# Nanobody mutations against the bacterial UPF0102 protein C8P69_1077

Target, UPF0102 protein C8P69_1077: MRREADPRRTAAVARGRVAEGFAMLLLLAKGYRILARRWRGAGAEIDIIARRGDVVVFVEVKARASMDLAELALAAPQRRRITAAADAYLARHPHQARGHRRYDMILVSQGGWPRHIEGAFDADV

Starting nanobody, numbered sequentially along its chain: QLQLVESGGGLVQAGGSMRLSCAASRNISNVVMGWHRQAPGKQRELVAKIQDDLPLYADSVKGRFTISRDNTKNTVYLQMNSLKVEDTAVYYCAALDRPTAKKYWGQGTQVTVSS

The two are predicted to dock like this:
């Protein structure tokens, strides 16, 4: 039995999937290899996990109507959940723990280029 | 190895201004520079960072603080205007080396805002 979708929820999901698609293309163009999408562990979900050289990156993708940088700050509980999920990923993929990790944000808006914010937050904060 | 030395902190009255400096021991053109702060009894939090001359600010300081850098002096600045008592904290310079993702921290400088 097929559930009837709420048009507003369906549009929000589609916008999120499009934003993730643009973020993946940006990472590929920068020479990253995509390791995982929407990876779940330790009670959280990481939008994109990617690697370039000795750096594994855990990426949060935000789809916004505008690029308001003040809206990009992640609350401490969300940062802790993402960090815990990253720890769980690396425990299951120990070869990917080589080198360094980084937590990035990619902002995607209508009418503008995506912005890749490297090291948007730190596991220590 | 990258060393970071903060300067410019001190005591200031609420509503006043202060400028922090962070001198790096080598070229910072391929480094993401930033400032964090830690108030007593609180976790360290991001204040501002700058990547490719594009700043990012914490919501609590937006419109009051300005981050900038001078690559010829290997120095990053934090101009703090309209200071509030809640801005009282130890301010740390932070650097992310982009090729290696290594992180570096300064020793911190105290900023105290009195009412």
């Amino acid at each position: 039995m097929r559930r009837e979708a709420d048009p507003r929820r369906t549009a929000a999901v589609a916008r999120g999937r499009v934003a993730e698609g643009f973020a993946m293309l940006l990472l590929l163009a920068k020479g990253y290899r995509i390791l995982a999408r929407r990876w779940r562990g330790a009670g959280a979900e990481i939008d994109i996990i990617a690697r370039r050289g000795d750096v594994v990156v855990f990426v949060e993708v935000k789809a916004r109507a505008s690029m308001d940088l003040a809206e990009l700050a992640l609350a401490a509980p969300q940062r802790r959940r993402i960090t815990a999920a990253a720890d769980a990923y690396l425990a299951r993929h120990p070869h990917q723990a080589r080198g360094h990790r980084r937590y990035d944000m990619i902002l995607v808006s209508q009418g503008g280029w995506p912005r890749h914010i490297e090291g948007a937050f730190d596991a220590d904060v | 190895q990258l060393q970071l030395v903060e300067s410019g902190g001190g005591l200031v009255q609420a509503g006043g201004s202060m400028r922090l400096s962070c001198a790096a021991s080598r070229n910072i053109s391929n480094v993401v520079m930033g400032w964090h702060r830690q108030a007593p009894g609180k976790q360290r939090e991001l204040v501002a960072k700058i990547q490719d001359d594009l700043p990012l600010y914490a919501d609590s300081v937006k419109g009051r603080f300005t981050i900038s850098r001078d690559n010829t002096k290997n120095t990053v600045y934090l101009q703090m205007n309209s200071l509030k008592v809640e801005d009282t904290a130890v301010y740390y310079c932070a650097a992310l080396d982009r090729p290696t993702a290594k992180k570096y921290w300064g020793q911190g400088t105290q900023v105290t805002v009195s009412s």

All structures and binding effects below were predicted from computer models of the interface, not measured.

## Step 1: L96F

L96F, in CDR3, gave a poorer predicted binder than the starting design. Leu96 had rested against the target's Arg102, whose long side chain offers a nonpolar surface. The variant could not be placed reliably, perhaps because a rigid ring fitted that surface less well.

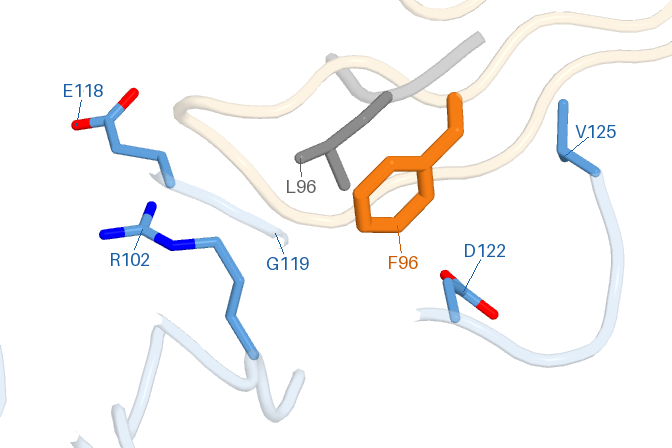
L96F near target Arg102 and Glu118, with the old side chain gray, the new one orange and target residues blue. Here and below, any dashes link polar atoms that lie close in one sampled model; only those that persist from model to model count as bonds in the text.

## Step 2: L54F

L54F, in CDR2, was predicted to be harmless but no improvement, so the starting design remained the current lead. Leu54 had only grazed the target's Arg115. With phenylalanine the pose shifted and the ring lay against target Leu107, Arg115 and Ile117, yet the added contact brought no computed benefit.

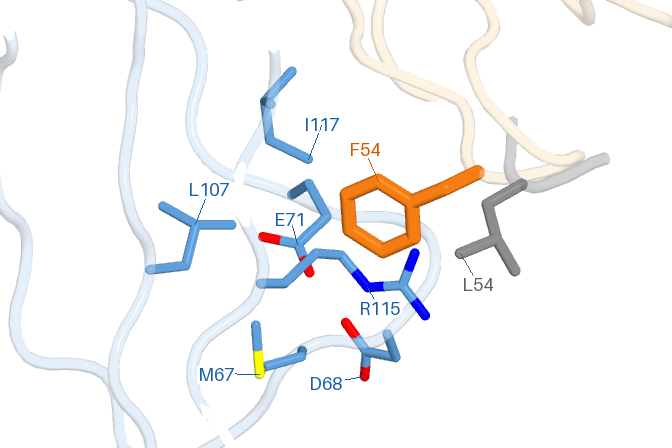
L54F with target Leu107, Arg115 and Ile117.

## Step 3: A101Y

The calculation disfavored A101Y in CDR3. The methyl group of Ala101 had sat against the target's Val55, and with tyrosine no dependable arrangement emerged. There may have been too little room for a ring.

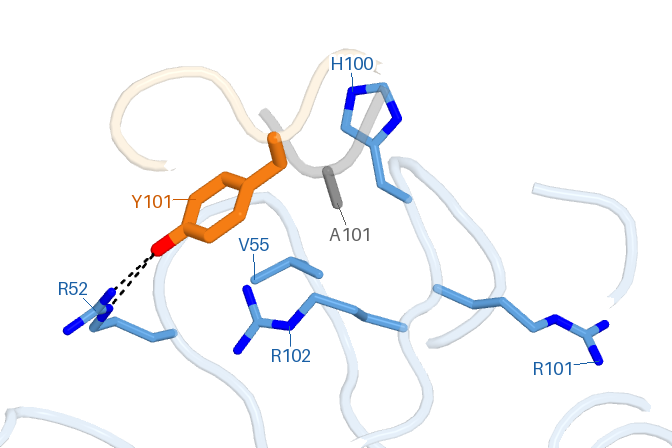
A101Y beside target Val55, His100 and Arg102.

## Step 4: L96G

L96G was predicted to be harmful. Glycine removed the side chain that had met the target's Arg102, and the model became uncertain. Lost nonpolar contact and a more flexible CDR3 backbone were both plausible causes.

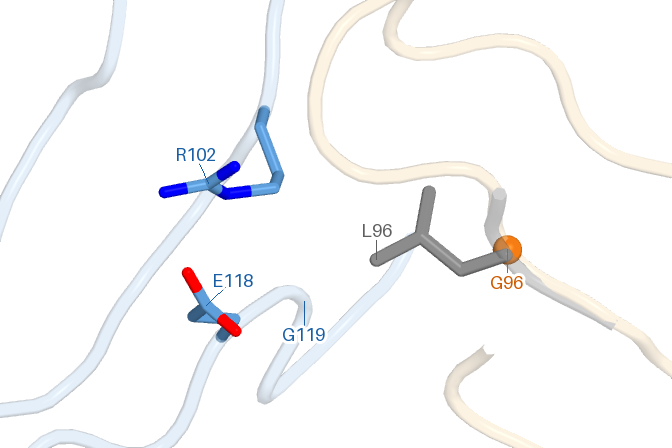
L96G laid onto the earlier pose, near target Arg102 and Glu118.

## Step 5: V32A

V32A, in CDR1, made a poorer predicted binder. Val32 had only brushed the target's Glu118, yet the alanine variant had no trustworthy placement. So light a contact did not explain the result.

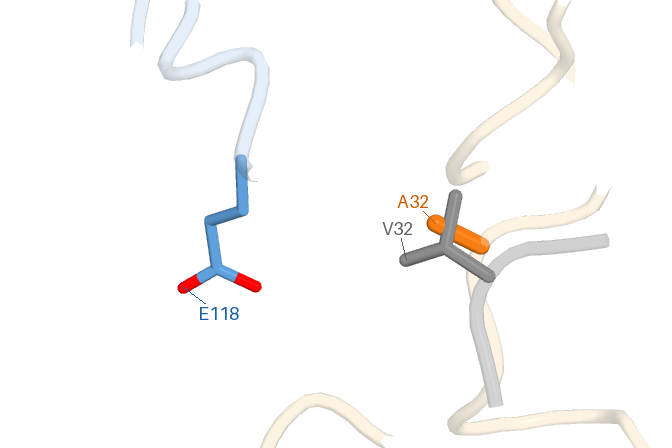
V32A next to target Glu118.

## Step 6: L96Y

L96Y was disfavored by the calculation. Leucine's contact with the target's Arg102 again gave way to an uncertain model. Since both aromatic rings and glycine had fared worse, the position appeared to suit a medium-sized aliphatic side chain.

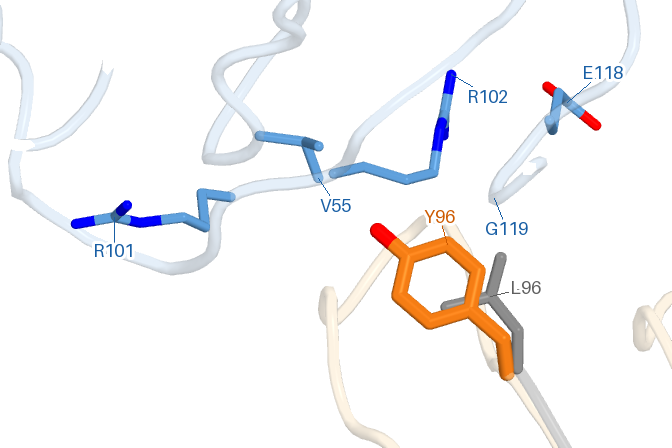
L96Y overlaid on the earlier pose, with target Val55, Arg102 and Glu118.

## Step 7: L54E

L54E was predicted to be advantageous, and this variant became the current lead. Where leucine had hardly reached the target's Arg115, glutamate formed a salt bridge with it. The binder's Lys49 also gained a hydrogen bond to the backbone of target Glu118. Set beside the neutral phenylalanine result, this suggested that complementary charge mattered more here than extra nonpolar surface.

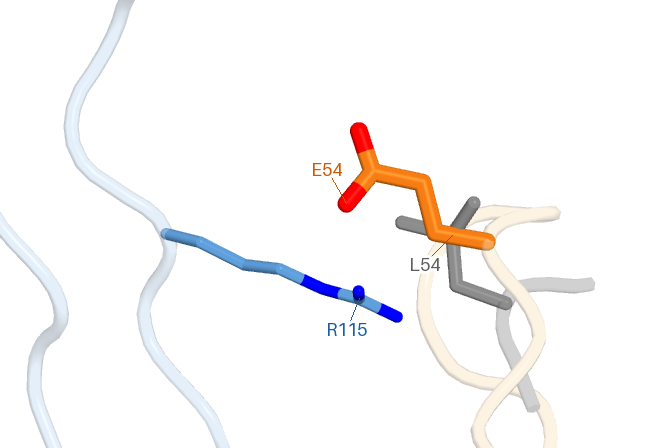
L54E and target Arg115.

## Step 8: L56Q

Added to the new lead, L56Q was predicted to be very damaging. Leu56 in CDR2 had nestled against the target's Leu69 and Ile117, whereas the glutamine variant could not be positioned with confidence. A polar amide is costly to bury without hydrogen-bond partners, which probably made it a poor match for this hydrophobic patch.

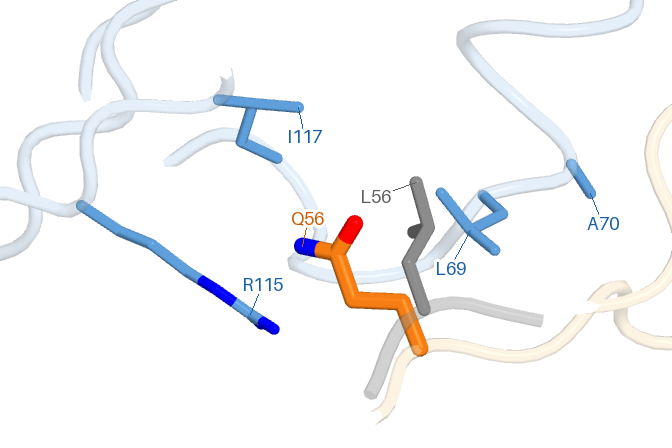
L56Q near target Leu69 and Ile117.

## Step 9: T100L

T100L, in CDR3, produced a far poorer predicted binder. The binder's Thr100 had made a backbone hydrogen bond to the target's His100, and leucine left the complex ill defined. Leucine has the same backbone groups, so that bond alone did not account for the loss; threonine may have helped shape the loop.

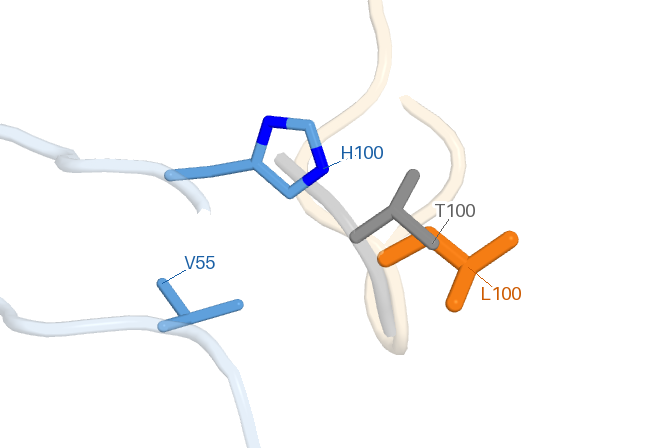
T100L with target Val55 and His100.

## Step 10: K49V

The calculation strongly disfavored K49V in CDR2. Lys49 had donated hydrogen bonds to the backbone of the target's Glu118 and Gly119. Valine has neither lysine's reach nor its amino group, a likely reason why no reliable binding geometry was found.

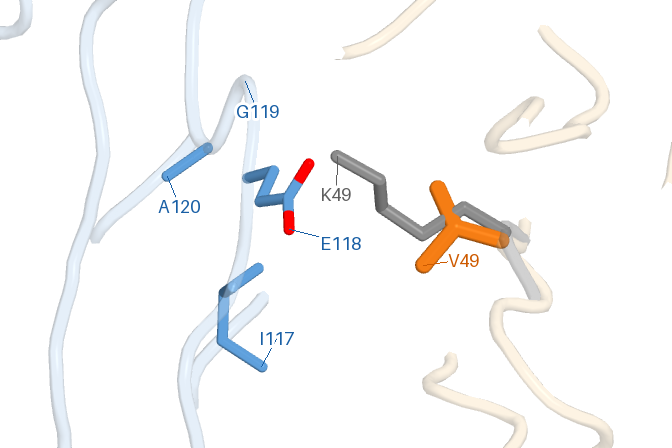
K49V superimposed on the earlier pose, beside target Glu118, Gly119 and Ala120.

## Step 11: R98I

R98I, in CDR3, was predicted to be highly harmful. Arg98 had formed a salt bridge with the target's Glu118 while lying near the like-charged target Lys30. Isoleucine could offer neither attraction nor repulsion, and its placement was uncertain. A branched, uncharged side chain seemed ill suited to these polar surroundings.

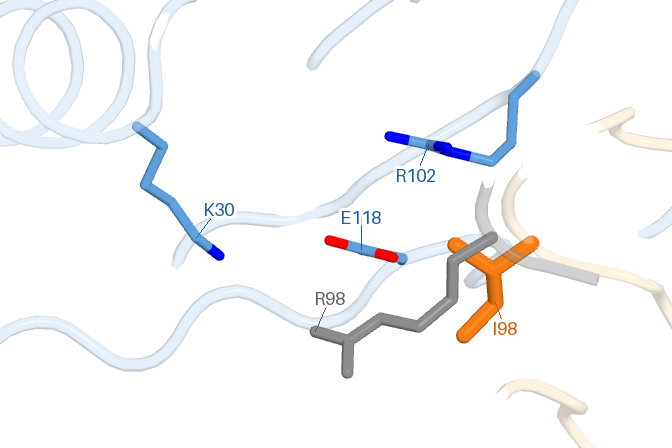
R98I among target Lys30, Arg102 and Glu118.

## Step 12: A101Y

Repeated with Glu54 now in the binder, A101Y gave a much poorer predicted binder than the current lead. Ala101 had been tucked against both Val55 and Arg102 of the target. Tyrosine again yielded no convincing complex, consistent with crowding in either background.

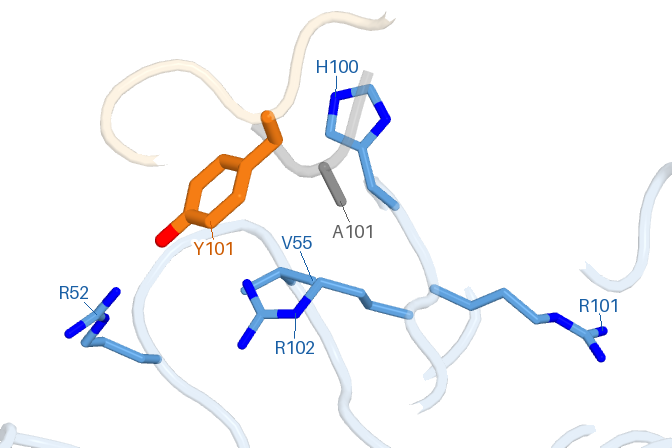
A101Y with target Arg52, Val55 and Arg102.

## Step 13: A101W

A101W was predicted to be severely damaging. The largest side chain replaced the methyl group that had met the target's Val55 and Arg102, and the resulting model was unreliable. This strengthened the inference that space was tight.

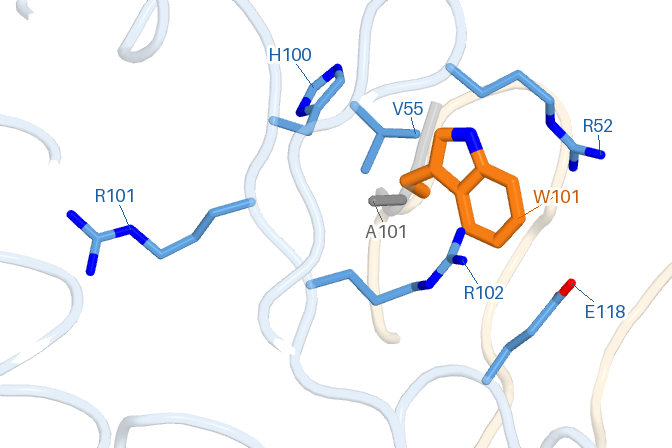
A101W near target Val55, Arg102 and Glu118.

## Step 14: A101G

A101G was also disfavored by the calculation, though less heavily than tryptophan. Alanine's close contact with the target's Val55 and Arg102 dwindled to a faint touch on target Val55 and His100. The methyl group apparently filled a small space usefully, so shrinking the residue had a cost too.

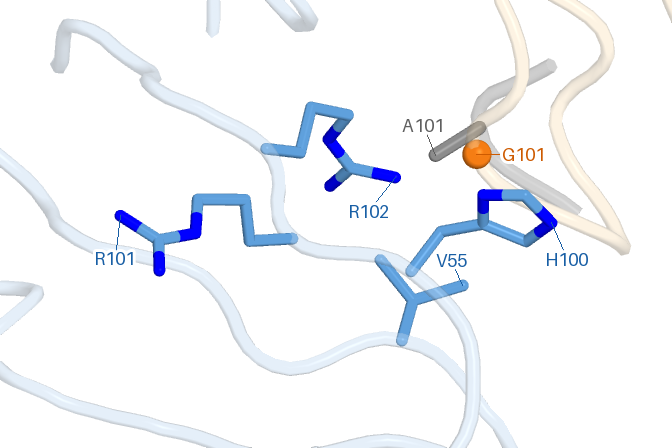
A101G alongside target Val55, His100 and Arg102.

## Step 15: R98K

R98K made a better predicted binder and joined L54E in the current lead. Arginine's salt bridge to the target's Glu118 disappeared, as did its close approach to target Lys30. Lys98 instead leaned on Glu118 and made a backbone hydrogen bond to target Arg102.

The pose shifted as well. The binder's Asp52 gained a salt bridge with target Arg115, and binder Lys49 exchanged its hydrogen bond to the target backbone at Glu118 for one at Ala120. However, binder Glu54 moved near the like-charged target Asp68, and binder Gln51 lost both its hydrogen bond to the backbone of target His116 and its packing against Glu118. The predicted gain may therefore have reflected the whole rearrangement.

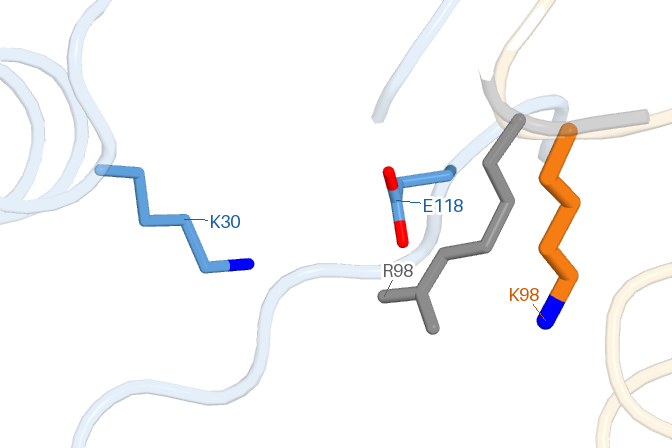
R98K with target Lys30 and Glu118.

## Step 16: K102E

K102E, in CDR3, was predicted to be very harmful. Lys102 had lain against the target's His100, and the glutamate variant found no well-defined position. The shorter side chain or reversed charge might have been responsible, but the contacts could not distinguish between them.

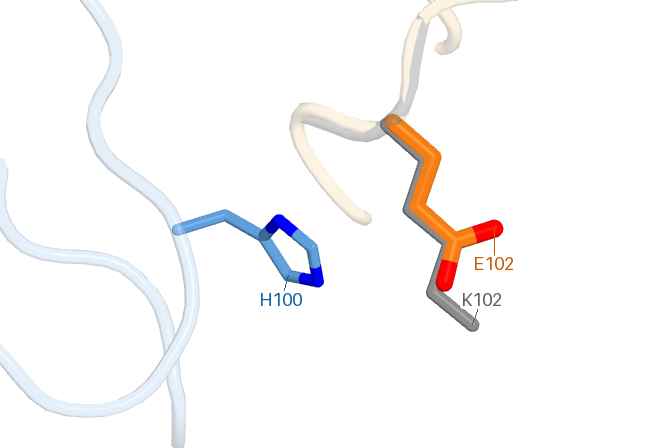
K102E laid onto the earlier pose, next to target His100.

## Step 17: Q51I

The calculation favored Q51I in CDR2, and it was carried into the current lead. Gln51 had contacted the target's Leu69 and Ile117 and hydrogen-bonded to the backbone of target Glu118. Isoleucine gave up that bond, kept the nonpolar contacts and also reached target Ala120. A better hydrophobic match presumably outweighed the lost bond.

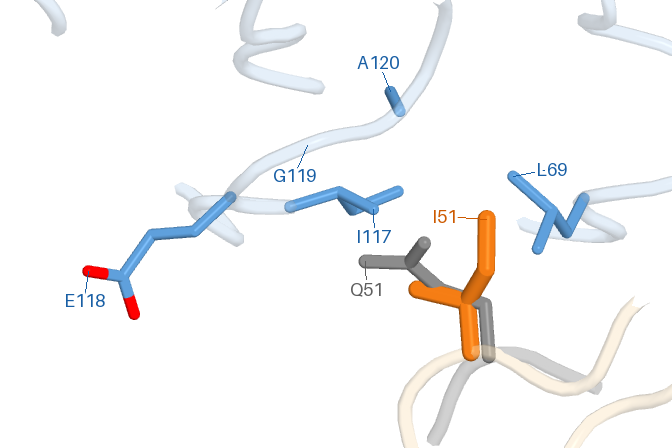
Q51I amid target Leu69, Ile117, Glu118 and Ala120.

## Step 18: K103H

K103H, in CDR3, was predicted to be tolerated, with no clear gain, and was not kept. Lysine's salt bridges to the target's Asp122 and Asp124 were replaced by a hydrogen bond from histidine to Asp122. That bond may have compensated, or the bridges may have contributed little.

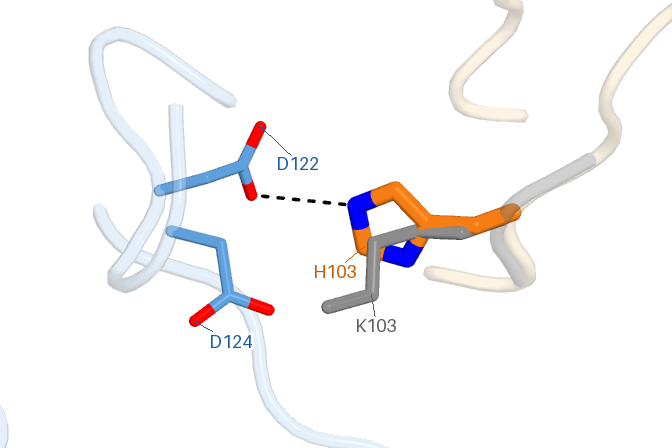
K103H beside target Asp122 and Asp124.

## Step 19: A101S

A101S resulted in a far poorer predicted binder. Alanine had fitted against the target's Val55 and Arg102, whereas serine only skimmed these and target His100 and Arg101. The binder's Leu96 also lost its contact with Arg102. Even a small polar hydroxyl seemed enough to unsettle the neighboring packing.

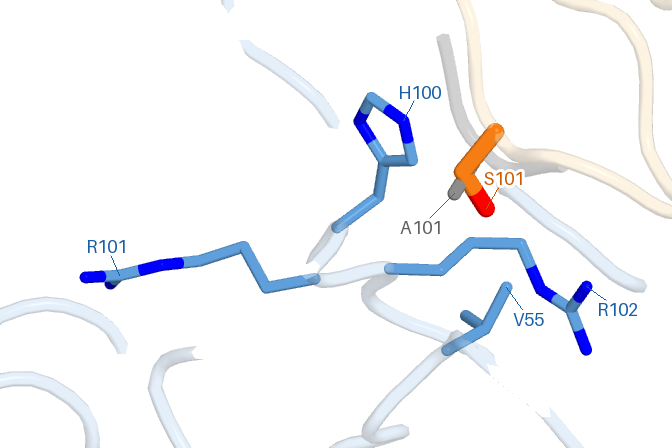
A101S with target Val55, His100, Arg101 and Arg102.

## The design with Q51I, L54E and R98K

The highest-ranked variant carried Q51I, L54E and R98K. It was a far better predicted binder than the starting design, and its interface was modelled with confidence.

Final sequence: QLQLVESGGGLVQAGGSMRLSCAASRNISNVVMGWHRQAPGKQRELVAKIIDDEPLYADSVKGRFTISRDNTKNTVYLQMNSLKVEDTAVYYCAALDKPTAKKYWGQGTQVTVSS

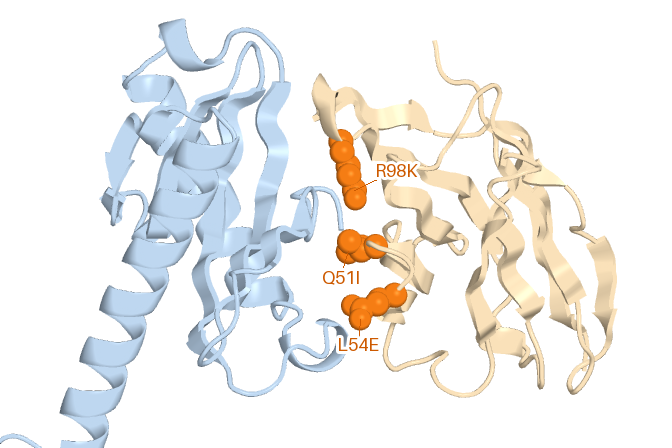
The final complex, with the target pale blue, the binder pale orange and side chains that differ from the start as orange spheres.

## What this target wants from a binder

In CDR2, the predictions favored hydrophobic side chains at Ile51, against target Leu69, Ile117 and Ala120, and at Leu56, which ended up against target Ala73. They also favored an acid at position 54, which joined binder Asp52 in pairing with target Arg115, and a long hydrogen-bond donor, Lys49, reaching the target backbone.

In CDR3, they favored a medium aliphatic Leu96 against target Arg102 and a small nonpolar Ala101 against target Val55 and Arg102. Lysine was the preferred residue tried at binder positions 98, beside target Glu118, and 102, beside target His100. Position 103, facing the target's aspartates, accepted lysine or histidine. The binder's framework His36 contacted target Val125 but was never varied.

The predictions argued against aromatic rings or glycine at binder positions 96 and 101, serine at 101, glutamine at 56, branched nonpolar residues at 49 and 98, and glutamate at 102. They also favored keeping the binder's Val32 and Thr100, although the contacts did not fully explain why.